The target is the activation domain of vitamin B12-dependent methionine synthase from Lactonifactor.

Target sequence: MIVELVKTITAFDFTLEKERVFRTAECYPGMPSYKKAETIYPEIVQGLRNAVSPCAWICFGKTHWYCLLTLGSGAEPYVVSCAKDTLLKGLLADKAAEELLFSMDSTVAAAVKAECRRREVGIKRRLEAPEQLPWKAQQIILKKIEKNQHTGVTVSGSYVFHPPRSMGYILELTHKQDCFAAVHDCSTCKNKECLRRNGRQPLSGPQVQAAEKPD

Starting minibinder sequence: MDRDERIRRLRRYLEYFRQNNDDYPYFLLSFLASMLEAGDVTFDEIEGQLRELDDEGFSPEAIRRILELFR

Predicted starting complex, target first:
């Protein structure tokens, strides 16, 4: 049986930009919580770095490459512990963990680019569930990577990765070597209100008021 | 009241929050809803944090209303 090569990446140089984390949490200078958030943020960064066990895998198939990334099983318990301290700390830890997971993309993209150069191919498309793939593709990605190794990542019956700070995608190859569509493209994402989009601005004022009763 | 009803009430309250253009309270409470749905926390484990939301700029009336969702 011929097994496709799988590259494993464990060395990540994380840069966790405060402004990106705060923006996704809607935490900006005019809010009552801002100074508290600034005070607790360094502790959150240190706690996450101690809690994560980041790893990524790339399976180099003939026409498609399969990518799986995870922060490991320690990230979610840390976020939960933060929320049990204060909801603000939990929210910030949650958004920081998301930022860490997405920041792994640059390291994975560099590895993909090096292999593209070696094989003289390009990347036509990045395919993600649910926008370009059915949710069951998560199981396919894991199966491709685990043919001859164990990752510690599982897929539930509803096709959700465990640990939850994990993501998977497929890269479609092309002979056009100058094509490199290996990173997430927000313009095709259906979540138009995603705070990770460039240029998104906060809409809230400083005081939180009671919402009207639902029927 | 059962757990699923409490979560459904919170999700409906979040919808009205978004309609009033209050993004931070929406994200904070949406994070809470997600943790409750996942079973990562129970209401009893975070009730104290809800009562301290005045540190986050919530009015006393807003806090009372939020706590009422779980009664």
């Amino acid at each position: 049986m011929i097994v496709e090569l799988v590259k494993t990446i464990t060395a990540f140089d994380f840069t966790l930009e405060k402004e990106r984390v705060f923006r996704t949490a809607e935490c900006y200078p005019g809010m009552p919580s801002y100074k508290k958030a600034e005070t607790i943020y360094p502790e959150i960064v240190q706690g996450l770095r101690n809690a994560v066990s980041p790893c990524a895998w790339i399976c180099f198939g003939k026409t498609h490459w399969y990518c799986l990334l995870t922060l490991g099983s320690g990230a979610e318990p840390y976020v939960v512990s933060c929320a049990k301290d204060t909801l603000l700390k939990g929210l910030l830890a949650d958004k920081a963990a998301e930022e860490l997971l997405f920041s792994m993309d640059s390291t994975v993209a560099a590895a993909v680019k090096a292999e593209c150069r070696r094989r003289e191919v390009g990347i036509k498309r990045r395919l993600e569930a649910p926008e370009q793939l059915p949710w069951k593709a998560q199981q396919i990605i894991l199966k491709k990577i685990e043919k001859n190794q164990h990752t510690g990542v599982t897929v539930s019956g509803s096709y959700v990765f465990h640990p939850p700070r994990s993501m998977g995608y497929i890269l479609e190859l092309t002979h056009k070597q100058d094509c490199f569509a290996a990173v997430h493209d927000c313009s095709t994402c259906k979540n138009k209100e995603c705070l990770r989009r460039n240029g998104r601005q906060p809409l809230s004022g400083p005081q939180v008021q009671a919402a009207e009763k639902p029927d | 009241m059962d757990r699923d009803e409490r979560i459904r009430r919170l999700r409906r309250y979040l919808e009205y929050f978004r309609q009033n253009n209050d993004d931070y309270p929406y994200f904070l409470l949406s994070f809470l809803a997600s943790m409750l749905e996942a079973g990562d926390v129970t209401f009893d484990e975070i009730e104290g944090q809800l009562r301290e939301l005045d540190d986050e700029g919530f009015s006393p009336e807003a806090i009372r209303r939020i706590l009422e969702l779980f009664r």

All structures and outcomes described here are computed, and none has been confirmed by experiment.

## Variant 1: Leu32Ile and Ala62Gly

Together, the Leu32Ile and Ala62Gly changes seem to hurt predicted binding severely. In the starting design, binder Leu32 on helix 2 rests against target Leu87, and Ala62 on helix 4 against target Ala210. The variant has no reliable placement on the target. Both isoleucine and glycine favor helices less than the residues they replace, but their effects cannot be separated here. The starting design remains the incumbent.

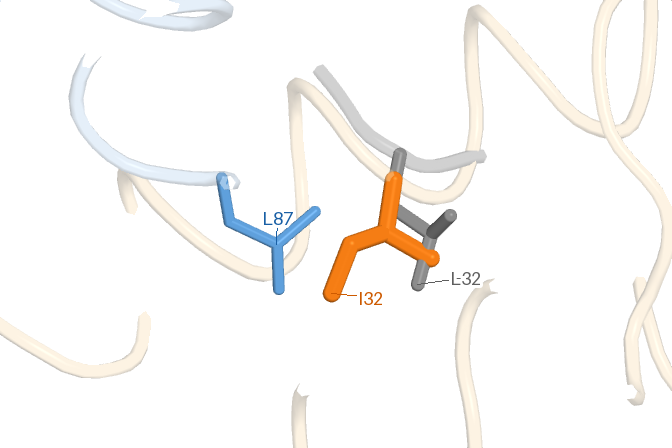
Leu32Ile beside target Leu87, with the old side chain in gray, the new one in orange and target residues in blue. These views use one predicted model apiece and draw its polar contacts as dashes; the text follows the consensus of the predictions, so the two can differ.

## Variant 2: Met35Leu

With Met35Leu in place, the binder is predicted to outperform the incumbent. Met35, on helix 2, packs against target Val80 and Ala83, whereas leucine only grazes them, so added contact does not explain the gain. Leucine may help by keeping the site nonpolar with a less flexible side chain. The change is carried forward.

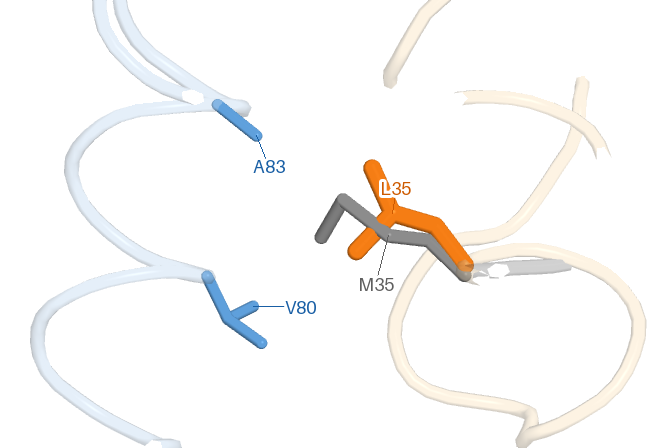
Met35Leu with target Val80 and Ala83.

## Variant 3: Val41Glu

For binding to the target, Val41Glu is predicted to be very harmful. Val41 lies in the binder loop after helix 2 and leans on target Lys84. Glutamate might in principle pair with that lysine, yet the variant yields no dependable complex. This suggests that nonpolar packing, perhaps against the lysine's hydrocarbon stem, matters more here than a complementary charge. Valine stays.

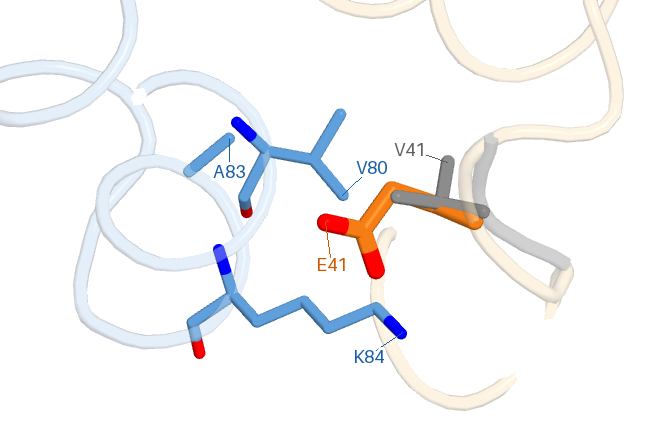
Val41Glu, laid onto the earlier design's pose, with target Val80, Ala83 and Lys84.

## Variant 4: Leu28Glu

Under Leu28Glu, the modelled interface becomes much weaker. Binder Leu28 projects from helix 2 onto target Leu87 and Leu91, and with glutamate no convincing binding arrangement emerges. The likely cause is the cost of burying a carboxylate among leucines, which offer it neither hydrogen bonds nor a countercharge. The incumbent stands.

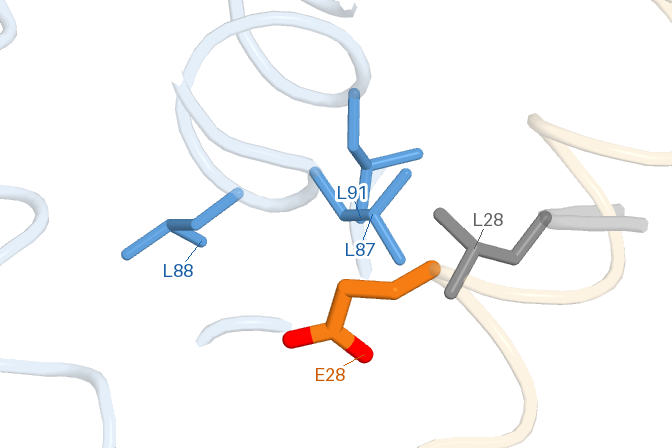
Leu28Glu with target Leu87, Leu88 and Leu91.

## Variant 5: Tyr26Phe

The Tyr26Phe change seems to weaken predicted binding greatly. Binder Tyr26, on helix 2, just brushes target Glu193, while phenylalanine makes no persistent contact. The binder shifts, and its Gln49 gains packing against target Leu87. Only a hydroxyl group has been removed, and the faint original contact does not account for so large a loss. Tyrosine is retained.

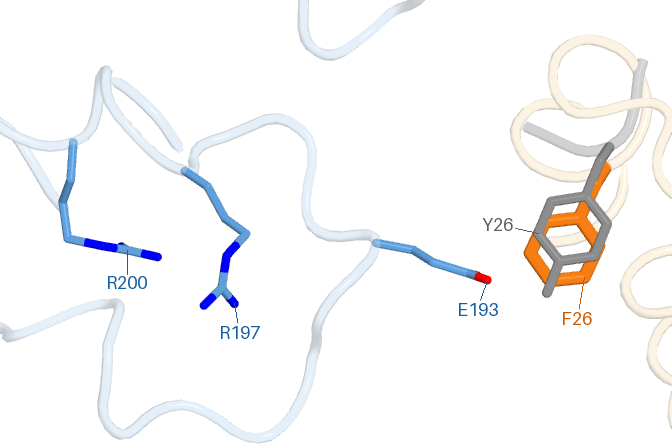
Tyr26Phe with target Glu193, Arg197 and Arg200.

## Variant 6: Asp40Val

With Asp40Val in place, the binder roughly matches the incumbent in predicted binding. Asp40, in the loop after helix 2, touches target Val80 and lies near the like-charged target Glu76. Valine preserves the packing and removes the charge. That this brings no clear benefit suggests the repulsion is mild, perhaps screened by water. The change is not adopted.

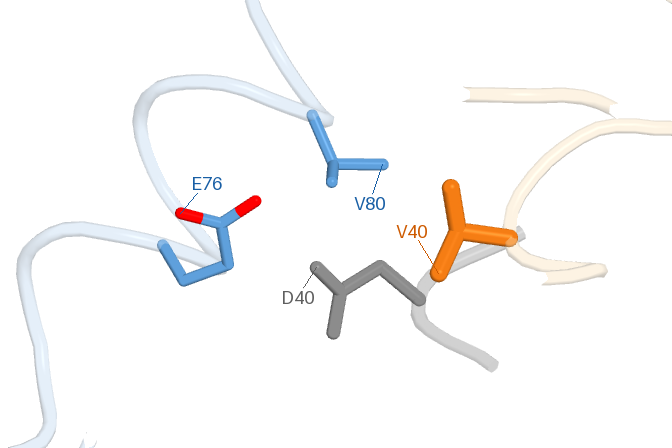
Asp40Val with target Glu76 and Val80.

## Variant 7: Gln49Val

For the predicted association, Gln49Val is highly detrimental. From helix 3, binder Gln49 hydrogen-bonds to the backbone of target Ala83, Lys84 and Leu87 and lies against Thr86. The valine variant cannot be positioned with confidence. Valine has neither the reach nor the amide group for those bonds, so their loss probably removes an anchor. Glutamine stays.

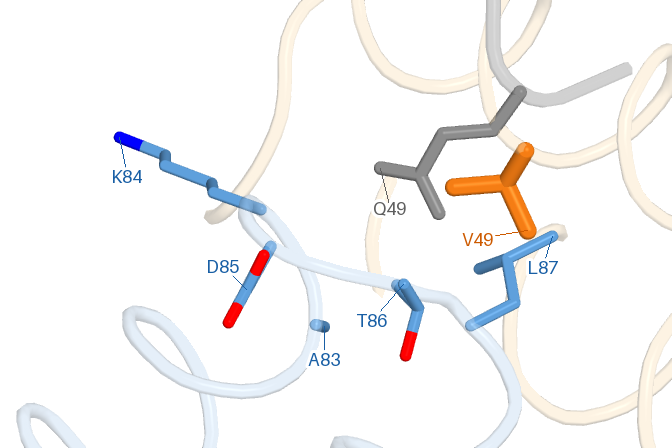
Gln49Val, laid onto the earlier design's pose, with target Ala83, Lys84, Asp85, Thr86 and Leu87.

## Variant 8: Arg18Tyr

Under Arg18Tyr, the interface is expected to become weaker. Neither arginine nor tyrosine at this position on the binder's first helix touches the target consistently, although the binder settles differently after the change. Direct contacts leave the result unexplained, and an indirect effect on the binder's charge or fold is possible. The incumbent is unchanged.

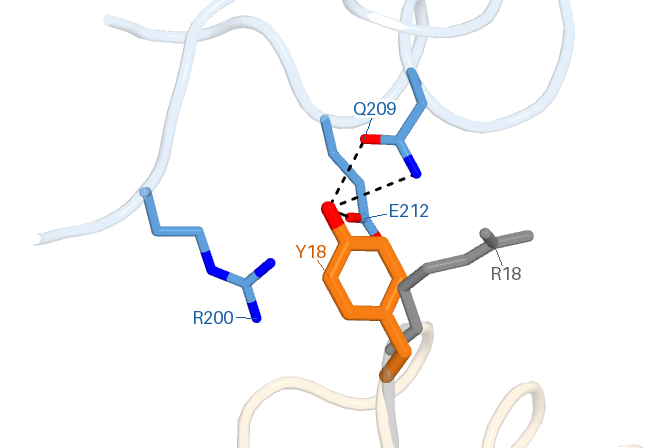
Arg18Tyr, with the old binder laid onto the new pose, near target Arg200, Gln209 and Glu212.

## Variant 9: Leu35Tyr

The Leu35Tyr change appears to damage predicted binding badly. Binder Leu35 makes only light contact with target Val80 and Ala83, but a larger residue does not improve on it, and the complex becomes uncertain. A rigid aromatic ring may be too bulky for the space between helix 2 and the target helix. Leucine is kept.

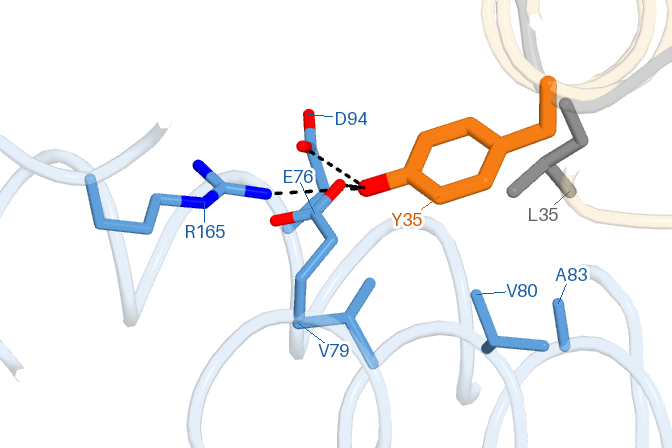
Leu35Tyr with target Glu76, Val79, Val80, Ala83, Asp94 and Arg165.

## Variant 10: Leu35Asn

With Leu35Asn in place, the binder is predicted to fall far short of the incumbent. The light contact with target Val80 and Ala83 gives way to a complex with no well-defined arrangement. Asparagine is close to leucine in size, so bulk is an unlikely cause. More plausibly, its polar amide suits this nonpolar patch poorly, and it also supports a helix less well. The change is discarded.

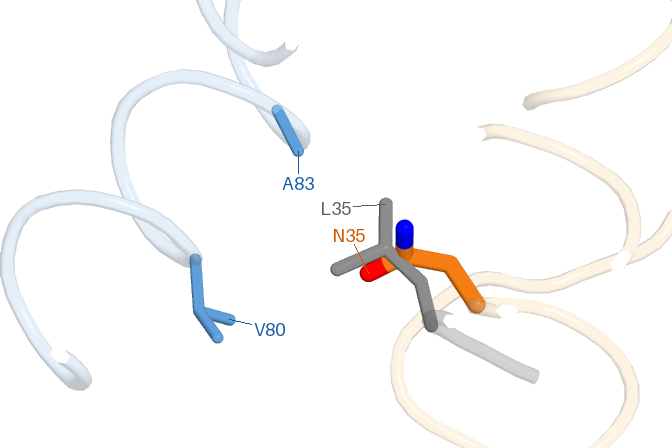
Leu35Asn with target Val80 and Ala83.

## Variant 11: Ala38Arg

For binding to the target, Ala38Arg is computed to be beneficial. Binder Ala38, late in helix 2, has no lasting contact with the target, whereas arginine reaches target Glu76 and forms a salt bridge. The gain probably comes from this new pairing, which leaves the nonpolar core intact. The variant becomes the incumbent.

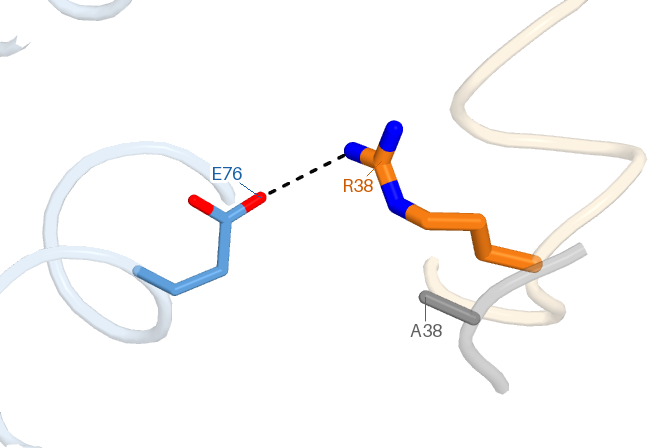
Ala38Arg with target Glu76.

## Variant 12: Asp23Leu and Tyr24Leu

Under Asp23Leu and Tyr24Leu together, the modelled interface becomes stronger. Both positions lie at the start of helix 2. Asp23 only skims target Glu26 and Gly205, while Leu23 packs against Glu26 without bringing a second negative charge. Tyr24 contacts target Glu26, Met31, Leu88 and Leu91, of which Leu24 keeps only Met31.

The binder also moves. Its Phe27 gains contact with target Ala25 and Leu91, while its Phe17 and Pro25 leave target Val208. Relief of charge repulsion or better seating of Phe27 could underlie the improvement, but neither change can be credited alone. Both are carried forward.

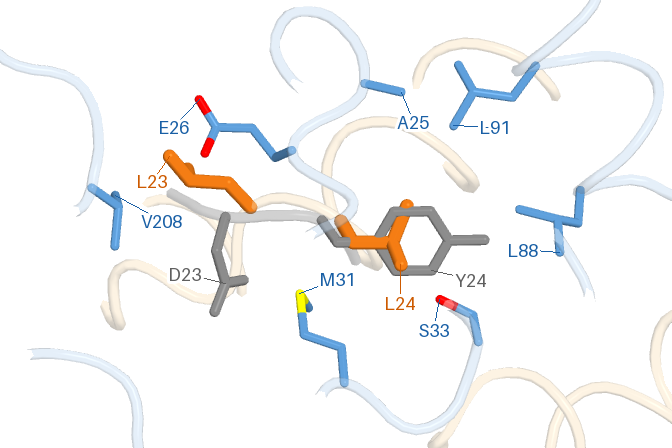
Asp23Leu and Tyr24Leu with target Ala25, Glu26, Met31, Ser33, Leu88, Leu91 and Val208.

## Variant 13: Leu35Arg

The Leu35Arg change seems to hurt predicted binding heavily. Where binder Leu35 lightly meets target Val80 and Ala83, arginine leaves no credible bound arrangement. The residue that pairs with target Glu76 from position 38 would here face nonpolar side chains, which probably accommodate its charge and length poorly. The incumbent holds.

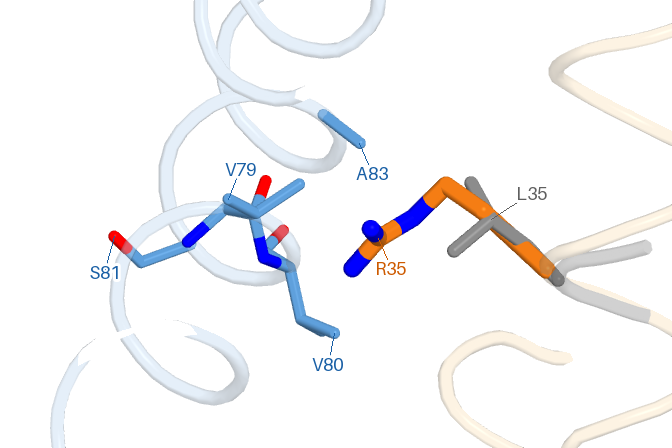
Leu35Arg, laid onto the earlier design's pose, with target Val79, Val80, Ser81 and Ala83.

## Variant 14: Arg18Glu and Leu35Arg

With Arg18Glu and Leu35Arg in place, the binder is predicted to underperform the incumbent by a wide margin. Binder Arg18 has no regular target partner, Leu35 grazes target Val80 and Ala83, and the double variant again lacks a trustworthy placement. Because Leu35Arg alone produces such a loss, the result shows only that Arg18Glu does not rescue it. Neither change is kept.

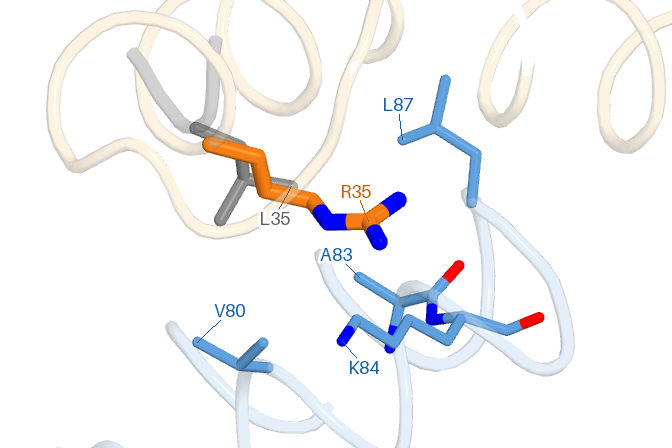
Leu35Arg, laid onto the earlier design's pose, with target Val80, Ala83, Lys84 and Leu87.

## Variant 15: Glu45Asp

For predicted binding, Glu45Asp is essentially inconsequential. Binder Glu45, on helix 3, forms a salt bridge with target Lys84, which the shorter aspartate scarcely reaches. The bridge may therefore contribute little, or the retained negative charge may suffice at a distance. The incumbent keeps glutamate.

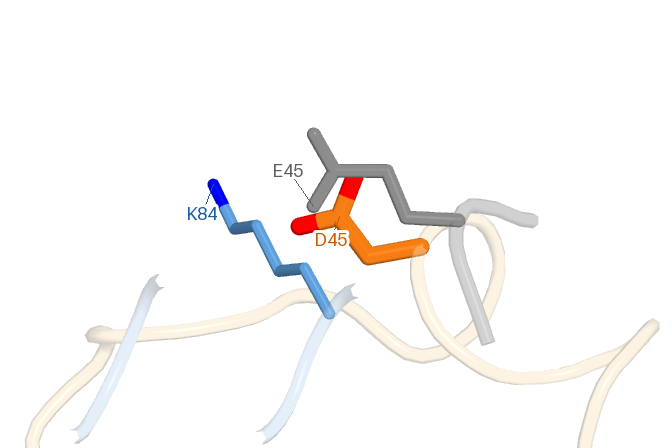
Glu45Asp with target Lys84.

## The resulting design and the target's preferences

The best design is variant 12, which carries Asp23Leu, Tyr24Leu, Met35Leu and Ala38Arg. It is predicted to bind far better than the starting design, through a confidently modelled interface.

Final sequence: MDRDERIRRLRRYLEYFRQNNDLLPYFLLSFLASLLERGDVTFDEIEGQLRELDDEGFSPEAIRRILELFR

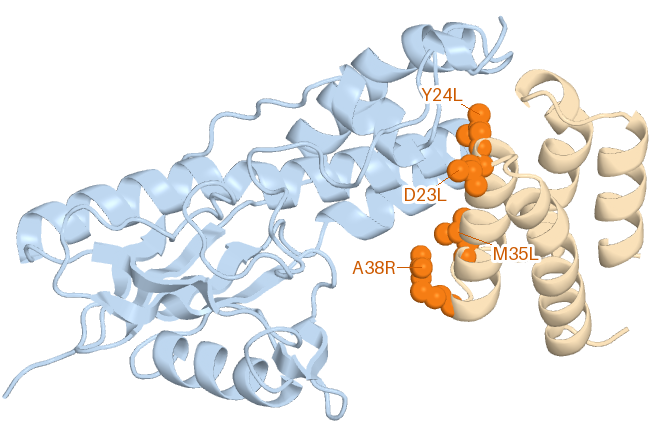
The whole final complex, with the target in pale blue, the binder in pale orange and side chains that differ from the start as orange spheres.

The predictions favor a nonpolar face on binder helix 2. Leu28 and Leu32 meet target Leu87, with Leu28 also reaching Leu88 and Leu91. Phe31 spans target Val79, Ala83, Gly90, Leu91 and Asp94, and Phe27 covers Ala25, Glu26 and Leu91, although neither phenylalanine is varied. Leucines at binder positions 23 and 24 are favored as a pair, against target Glu26 and Met31. Position 35 appears to need a nonpolar, nonaromatic side chain, with leucine preferred to methionine, and Val41 supplies nonpolar contact with target Lys84.

Around this core, the predictions favor an amide at binder position 49 that can reach the target backbone, and arginine at 38 to pair with target Glu76. Binder Glu56 forms a salt bridge with target Lys36, though its contribution is untested. Position 40 tolerates aspartate or valine, and position 45 either acidic residue.

The predictions disfavor glutamate at binder positions 28 and 41, aromatic, polar or charged residues at 35, valine at 49, and Leu32Ile combined with Ala62Gly. They also favor retaining Tyr26 over phenylalanine and Arg18 over tyrosine, so a binder position with little target contact should not be assumed free to change.